# Editing a nanobody against a CarD-like protein

The target, a CarD-like/TRCF RNAP-interacting domain-containing protein from the bacterial FCB group, or possibly one domain of it: MINDRVVHPYHGAGVITDICMKDISGVMVECVVIKLSGGRAGILLPANSVGESGLRKVSSKKDIDSAMKMLATEGEELPKDWRRRIDVLKERVNSGDPLIIATAIRDVLARSSMTKMNPSEKRVLNEAVIAFAGELSLVRDIALEEAKKLIHKKVQGKKKTS

The starting nanobody (VHH): QVQLQESGGGLVQAGGSLRLSCAASGSSLSNYNVGWYRQAPGKEREFVAGIPTDGILIYADSVKGRFTISRDNAKNTVYLQMNSLKPEDTAVYYCAVAPGAGLSWALLSPDNYDYWGQGTQVTVSS

Computed backbone of the complex, before any changes:
Amino acid sequence: MINDRVVHPYHGAGVITDICMKDISGVMVECVVIKLSGGRAGILLPANSVGESGLRKVSSKKDIDSAMKMLATEGEELPKDWRRRIDVLKERVNSGDPLIIATAIRDVLARSSMTKMNPSEKRVLNEAVIAFAGELSLVRDIALEEAKKLIHKKVQGKKKTS
Amino acid sequence: QVQLQESGGGLVQAGGSLRLSCAASGSSLSNYNVGWYRQAPGKEREFVAGIPTDGILIYADSVKGRFTISRDNAKNTVYLQMNSLKPEDTAVYYCAVAPGAGLSWALLSPDNYDYWGQGTQVTVSS
Repeated sequence: MINDRVVHPYHGAGVITDICMKDISGVMVECVVIKLSGGRAGILLPANSVGESGLRKVSSKKDIDSAMKMLATEGEELPKDWRRRIDVLKERVNSGDPLIIATAIRDVLARSSMTKMNPSEKRVLNEAVIAFAGELSLVRDIALEEAKKLIHKKVQGKKKTS
Repeated sequence: QVQLQESGGGLVQAGGSLRLSCAASGSSLSNYNVGWYRQAPGKEREFVAGIPTDGILIYADSVKGRFTISRDNAKNTVYLQMNSLKPEDTAVYYCAVAPGAGLSWALLSPDNYDYWGQGTQVTVSS
């Protein structure tokens, strides 16, 4: 529906702004138009693909708050092999689930305090932060950059263990 | 390991149309997200349109409604149909590819693309 706030698992969070007919290679296709959060770009999703696209409405405030809390929990170990580590992180980011994405952010940053991130890890972390911040920004009605700042602030808190 | 060749640029009057092509060799484009970028003199490269592996269409707001991106996997080619051209559209147009499942807004940055074409000049006269 127009004005619905939605999340695509691979392209991020946005708002449905239009439903239109688009000429694609000589064929008129009905498309849903989604304006991506924080960007100056939109996506066109064929209407007949919506049900299988993984598109969902944004999470409730309660569920987003739970995902924010997950960021502050104790980090879990990631695979030692960097290629396996990237695969695991990408799978979590592509789940589209803010709770799972929060674990990716938490675990990468926990590891980075002990071991320097390689370029691939930096890219996946940025993907995770943007995906999470995009949805957070829509749920809390705040700017994308403000949402990114909140995420980093939340992760920096750590409990002392004994 | 993919090589990209743009074509279809040229000089056109304002309000006119051009169709750009990005032909690939060395690998199938079906496995890549494909984006079109442009660079005007003295400016940074900017995103124009993209077609990720999942077939969703992505357009910059400045070209929405005027430009159409499409993919022909049988010809290993991506097209950019540019209608209602304006002098502001004057630039060198580049195609680029990146692996992955899709493109988020942050992944539309030129830094996230692994392979680039040589570019084709588009000049729109008033």

Residues are numbered sequentially along each chain, with no antibody scheme. All structures and changes in binding described here are a computational model's predictions, not experimental observations.

The starting site has two parts. Along one, the binder's CDR2 lies against a target strand: Leu57 and Tyr59 make backbone hydrogen bonds with target Leu44 and Gly42, while Ile56 and Ile58 rest on target Ile43. Framework Asp61 extends this seam, pairing with the backbone of target Arg40 and forming a salt bridge with target Lys35. In the other part, CDR2 and CDR3 converge on target His11, which meets binder Pro52, Asp54, Ile56, Leu103 and Ser104. Binder Ala101 touches the neighboring target Tyr10.

## Round 1: p.Asp54Tyr

The replacement p.Asp54Tyr in CDR2 ranks worse than the starting design. Aspartate offers a compact, charged hydrogen-bonding partner to target His11, whereas tyrosine brings a large neutral ring. Losing that pairing is a plausible cause, but the variant has no reliable pose in which to check it.

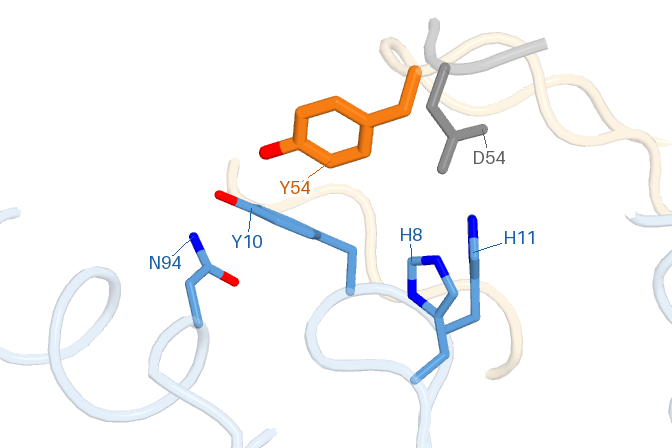
Close-up of p.Asp54Tyr near target His8, Tyr10 and His11, with the old side chain gray, the new one orange and target residues blue. Only one of the repeated predictions is pictured each time, with dashes for its possible hydrogen bonds; the discussion ignores those that don't recur across predictions.

## Round 2: p.Asp54Thr

With p.Asp54Thr, the nanobody is a poorer predicted binder. Threonine is small and can hydrogen-bond, yet the model cannot place this variant with confidence. Bulk alone therefore seems not to explain the previous round, and the charge or geometry of aspartate may matter beside target His11.

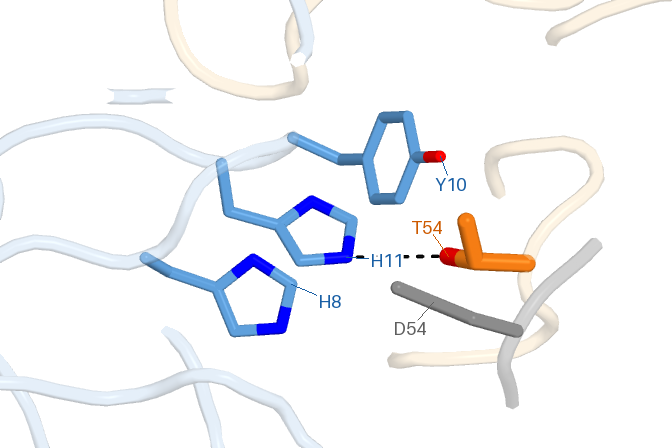
The p.Asp54Thr replacement with target His8, Tyr10 and His11.

## Round 3: p.Asp54Gln and p.Leu103Ile

Together, p.Asp54Gln and the CDR3 replacement p.Leu103Ile rank worse. Both original residues hydrogen-bond to target His11, Leu103 through its backbone. Glutamine is longer than aspartate and uncharged, and isoleucine branches close to the main chain. Either could disturb the arrangement, and the uncertain pose leaves the question open.

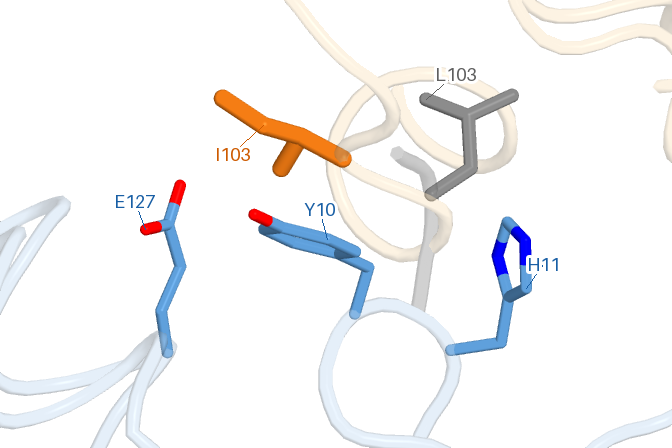
The p.Leu103Ile replacement with target Tyr10, His11 and Glu127.

## Round 4: p.Ser104Asp and p.Leu108Val

The CDR3 pair p.Ser104Asp and p.Leu108Val is predicted to be tolerated, ranking about level with the start. Ser104 leans on target His11, while Asp104 leans on Tyr10 instead, and binder Ala101 loses its hold on that ring. Position 108 only grazes target Ala41 with either side chain. Contacts seem to be traded without net gain, and the starting design stays.

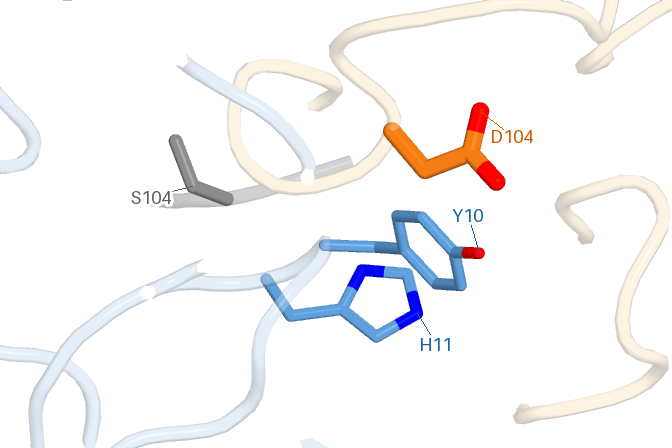
The p.Ser104Asp replacement with target Tyr10 and His11, the old binder superimposed on the new pose.

## Round 5: p.Ile58Thr and p.Leu107Ile

Combining p.Ile58Thr and p.Leu107Ile is predicted to destabilize the complex. Ile58 in CDR2 makes a hydrophobic contact with target Ile43, whereas Leu107 in CDR3 has no persistent partner on the target. A hydroxyl at 58 may suit that nonpolar spot poorly, though with two changes and no dependable pose this is only a suspicion.

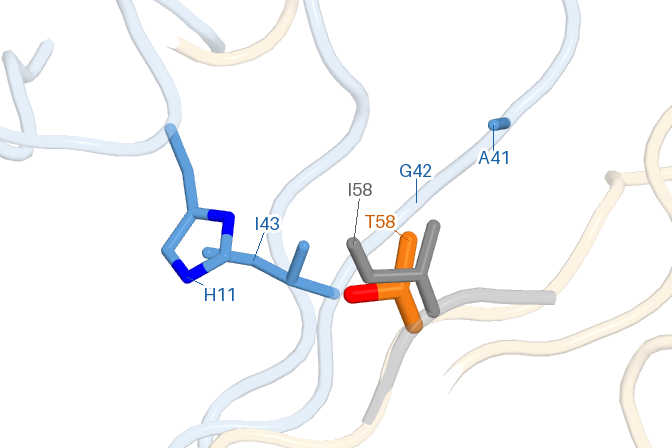
The p.Ile58Thr replacement with target His11, Ala41, Gly42 and Ile43.

## Round 6: p.Leu103Asn and p.Ser104Ala

The adjacent CDR3 replacements p.Leu103Asn and p.Ser104Ala rank far better, and this design becomes the running best. The backbone hydrogen bond to target His11 moves from residue 103 to Ala104, which also rests against the histidine. Asn103 now lies against both Tyr10 and His11. Binder Ile56 gives up its contact with target Leu45, and Ala101 its contact with Tyr10.

The loop appears to reseat itself around the two rings, perhaps because smaller side chains allow a closer fit. The gain belongs to the pair, since neither replacement is tested alone.

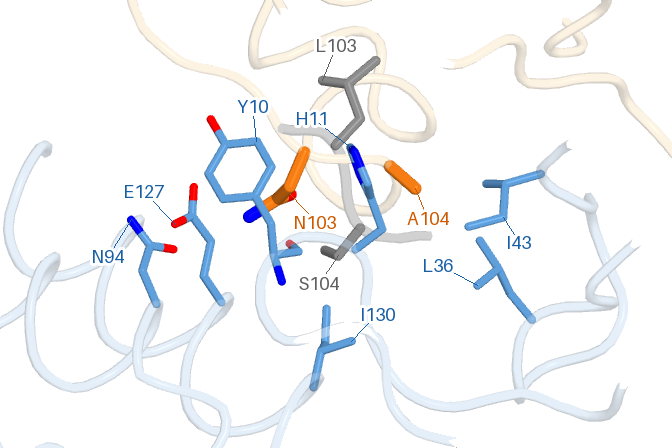
The p.Leu103Asn and p.Ser104Ala replacements with target residues including Tyr10, His11, Ile43 and Glu127.

## Round 7: p.Ile58Arg

On its own, p.Ile58Arg is predicted to be severely damaging. Ile58 sits against target Ile43, between the two binder residues that pair with the target strand. No trustworthy pose emerges with arginine, but a long, charged side chain is probably hard to accommodate in this nonpolar seam.

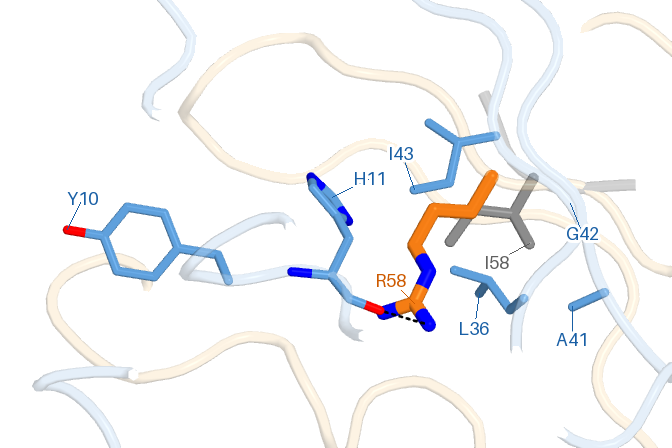
The p.Ile58Arg replacement with target residues including His11, Ala41, Gly42 and Ile43.

## Round 8: p.Gly102Ile and p.Asn112Trp

The CDR3 replacements p.Gly102Ile and p.Asn112Trp make a poorer predicted binder than the running best. Residue 102 just brushes target His11 before and after. Asn112 hardly reaches target Arg123, whereas Trp112 lies against both Arg123 and Glu127. The added contact does not explain the decline; one possibility is that the loop needs glycine's backbone freedom at 102.

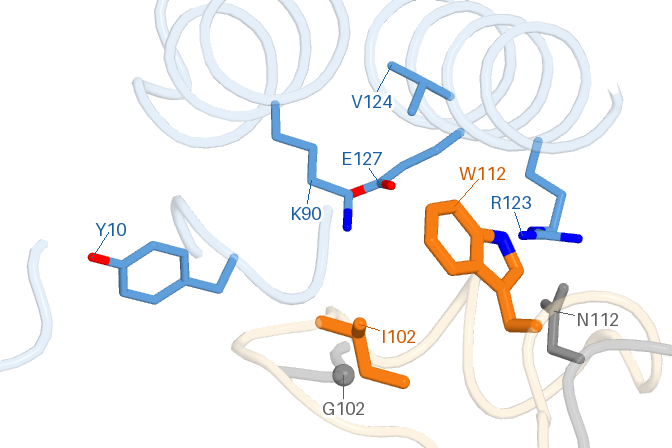
The p.Gly102Ile and p.Asn112Trp replacements with target residues including Tyr10, Arg123 and Glu127.

## Round 9: p.Ile56Val and p.Ala101Gly

Introducing p.Ile56Val and p.Ala101Gly leaves the ranking essentially unchanged. Valine is one carbon shorter than isoleucine but still reaches target His11 and Ile43, so a small branched hydrophobe seems sufficient at 56. Neither alanine nor glycine at 101 has a lasting target contact. The pair is not carried forward.

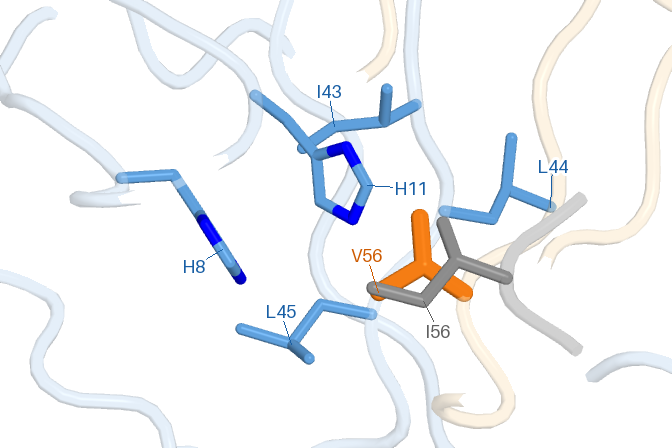
The p.Ile56Val replacement with target His8, His11, Ile43, Leu44 and Leu45.

## Round 10: p.Ile56Val and p.Tyr59Asn

Pairing p.Ile56Val with p.Tyr59Asn, both in CDR2, is predicted to stabilize the complex, and gives the new running best. Val56 again keeps the contacts with target His11 and Ile43. Asn59 retains the backbone hydrogen bond with target Gly42 but loses the tyrosine's contact with Leu44, so the ring appears dispensable. The neutral result of round 9 points tentatively to Asn59 as the source of the gain, although it is not isolated and the contacts offer no reason.

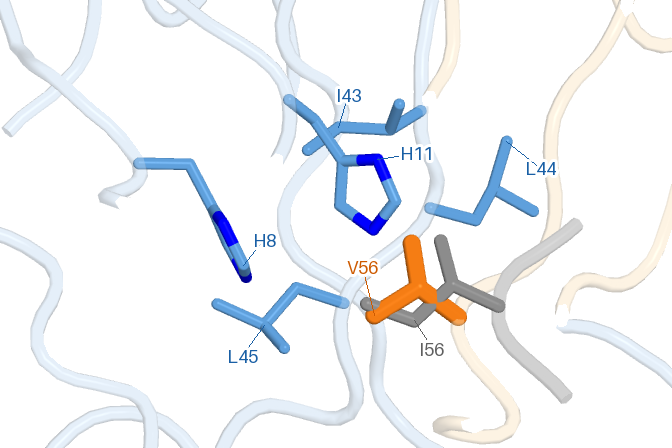
The p.Ile56Val replacement beside target His8, His11 and residues Ile43 to Leu45.

## Round 11: p.Asp54Tyr and p.Asn103Arg

A design carrying p.Asp54Tyr and p.Asn103Arg ranks worse. Tyr54 rests on target His8 and Tyr10, and hydrogen-bonds to His11 through its backbone. Where Asn103 touches His11, Arg103 lies along Tyr10, hydrogen-bonds to that residue's backbone and to target Asn94, and forms a salt bridge with Glu127. Binder Val56 also gains target Leu45, and Trp105 gains Glu127.

The interface looks richer, so contacts alone do not account for the result. Losing Asp54 may outweigh them, as round 1 would suggest, and Arg103 cannot be judged separately.

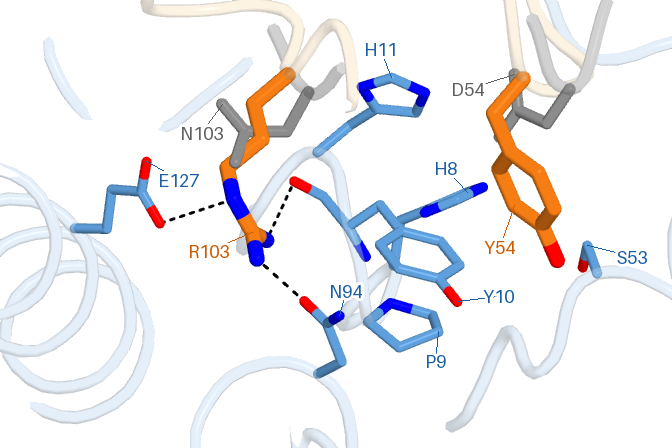
The p.Asp54Tyr and p.Asn103Arg replacements with target residues including His8, Tyr10, His11, Asn94 and Glu127.

## Round 12: p.Pro52Ile and p.Asn59Tyr

The combination of p.Pro52Ile and the reversion p.Asn59Tyr is predicted to be damaging. Ile52 touches target His11 as proline does, and Tyr59 recovers Leu44 while keeping the backbone bond to Gly42. Binder Trp105 picks up target Glu127, but Leu57 loses target Ile24. The result fits a preference for asparagine at 59, though removing proline's constraint on CDR2 could equally be responsible.

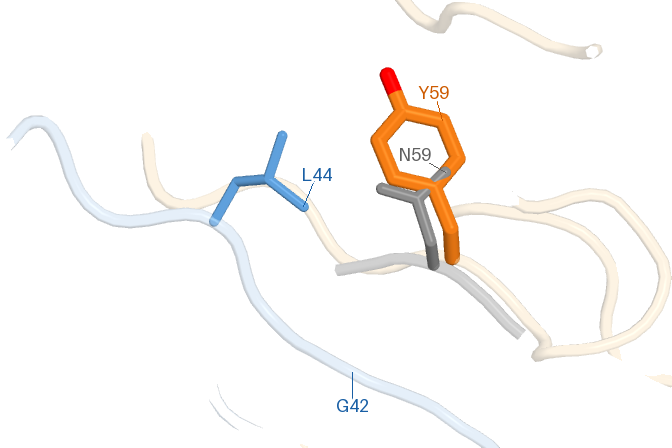
The p.Asn59Tyr replacement with target Gly42 and Leu44.

## Round 13: p.Pro99Ser

The single CDR3 replacement p.Pro99Ser is predicted to be advantageous and is kept in the running best. Neither side chain makes a steady contact with the target, so the effect is presumably indirect. Binder Gly102 gains a backbone hydrogen bond to target Tyr10, while Pro52 and Asn103 come away from His11. Releasing the proline's restraint probably lets the loop settle differently against Tyr10.

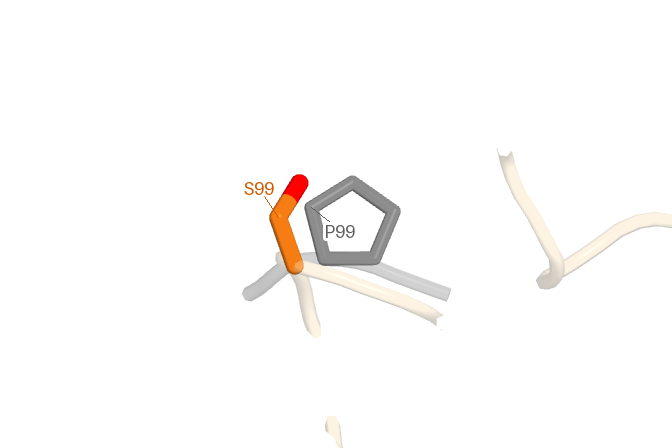
The p.Pro99Ser replacement, with no target residue near enough to be drawn.

## Round 14: p.Asp54Ser and p.Ala106Leu

With p.Asp54Ser and p.Ala106Leu, the design ranks far worse. Ser54 still hydrogen-bonds to target His11, but without a charge. Ala106 in CDR3 skims target Glu127, and the larger leucine finds no stable partner. Binder Pro52 returns to His11, while the bond from Gly102 to target Tyr10 disappears. The missing carboxylate, a displaced CDR3, or both could underlie the drop.

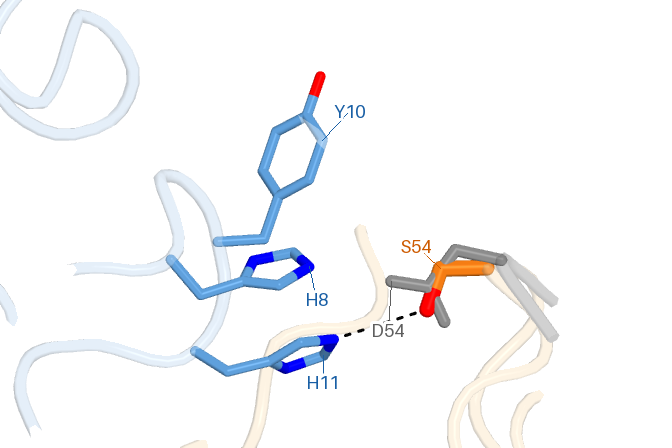
The p.Asp54Ser replacement with target His8, Tyr10 and His11.

## Round 15: p.Leu57Ile and p.Ile58Pro

The CDR2 replacements p.Leu57Ile and p.Ile58Pro are predicted to destabilize the complex greatly. Leu57 rests on target Ile24 and pairs with the backbone of Leu44, while Ile58 by now only lightly touches His11 and Ala41 to Ile43. The variant's pose is unresolved. Proline lacks an amide hydrogen and restricts the backbone, so it could distort the strand pairing on either side, though Ile57 may contribute.

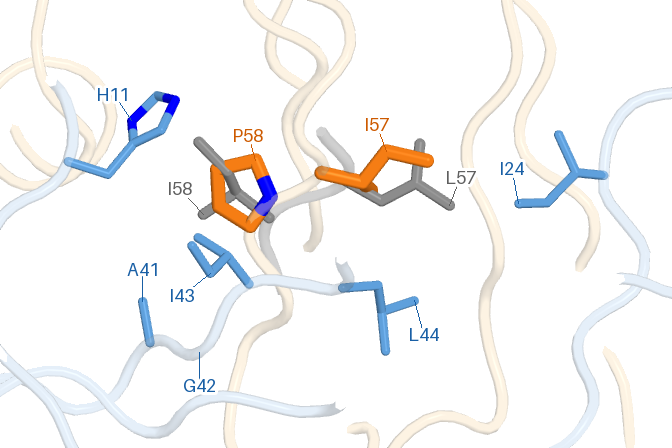
The p.Leu57Ile and p.Ile58Pro replacements with target residues including Ile24, Gly42, Ile43 and Leu44.

## Round 16: p.Ile58Arg and p.Ala101Gly

Together, p.Ile58Arg and p.Ala101Gly yield a much poorer predicted binder, with no convincing pose. Both original residues make only glancing contacts, Ile58 along the target strand and Ala101 with target Tyr10 and Glu127. Arginine is the likelier cause: it does comparable harm alone in round 7, whereas Gly101 belongs to a tolerated pair in round 9.

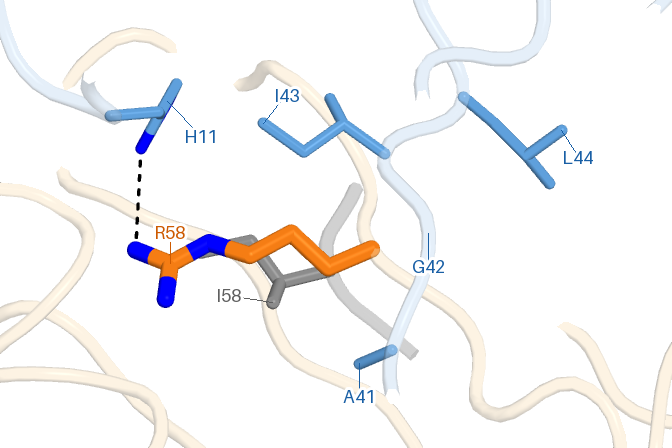
The p.Ile58Arg replacement with target His11 and residues Ala41 to Leu44.

## The final design

The best design overall comes from round 13: QVQLQESGGGLVQAGGSLRLSCAASGSSLSNYNVGWYRQAPGKEREFVAGIPTDGVLINADSVKGRFTISRDNAKNTVYLQMNSLKPEDTAVYYCAVASGAGNAWALLSPDNYDYWGQGTQVTVSS

It carries p.Ile56Val, p.Tyr59Asn, p.Pro99Ser, p.Leu103Asn and p.Ser104Ala. It ranks far better than the start, and its interface is predicted with confidence.

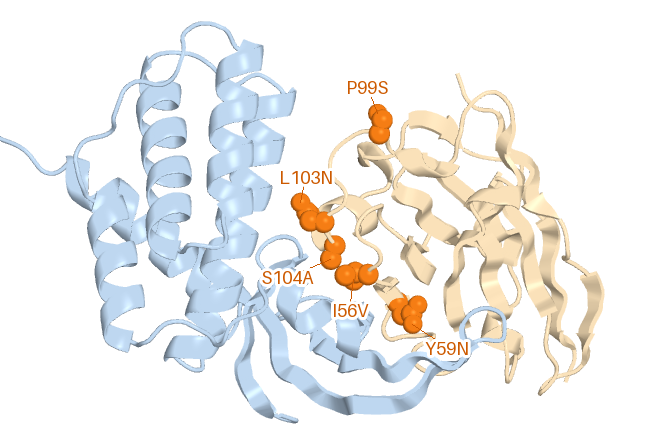
The whole final complex, with the target pale blue, the binder pale orange and side chains that differ from the start as orange spheres.

## What this target wants from a binder

The predictions favor an undisturbed backbone seam, with binder Leu57, Asn59 and Asp61 paired to target Leu44, Gly42 and Arg40, and Asp61 also bridging to Lys35. Compact hydrophobes suit the surface around target Ile43: valine or isoleucine at binder position 56, and isoleucine at 58. Position 59 needs no aromatic ring. At the edge, framework Thr68 and Ser70 meet target Ile24 and Ser25.

At target Tyr10 and His11, the predictions favor Asp54 and a CDR3 of small residues that can offer its backbone. Gly102 hydrogen-bonds to Tyr10, Asn103 rests on it, and Ala104 bonds to His11, with Ser99 apparently helping from a distance. Larger nonpolar residues sit further along, Trp105 on target Gly39 and Ile130, and Leu108 on Ala41.

The changes to avoid are arginine at 58, probably proline or threonine there too, and loss of Asp54, since every design lacking it ranks worse. Large side chains added to CDR3 also deserve caution: although tested only in pairs, they bring no predicted gain even when they make new contacts.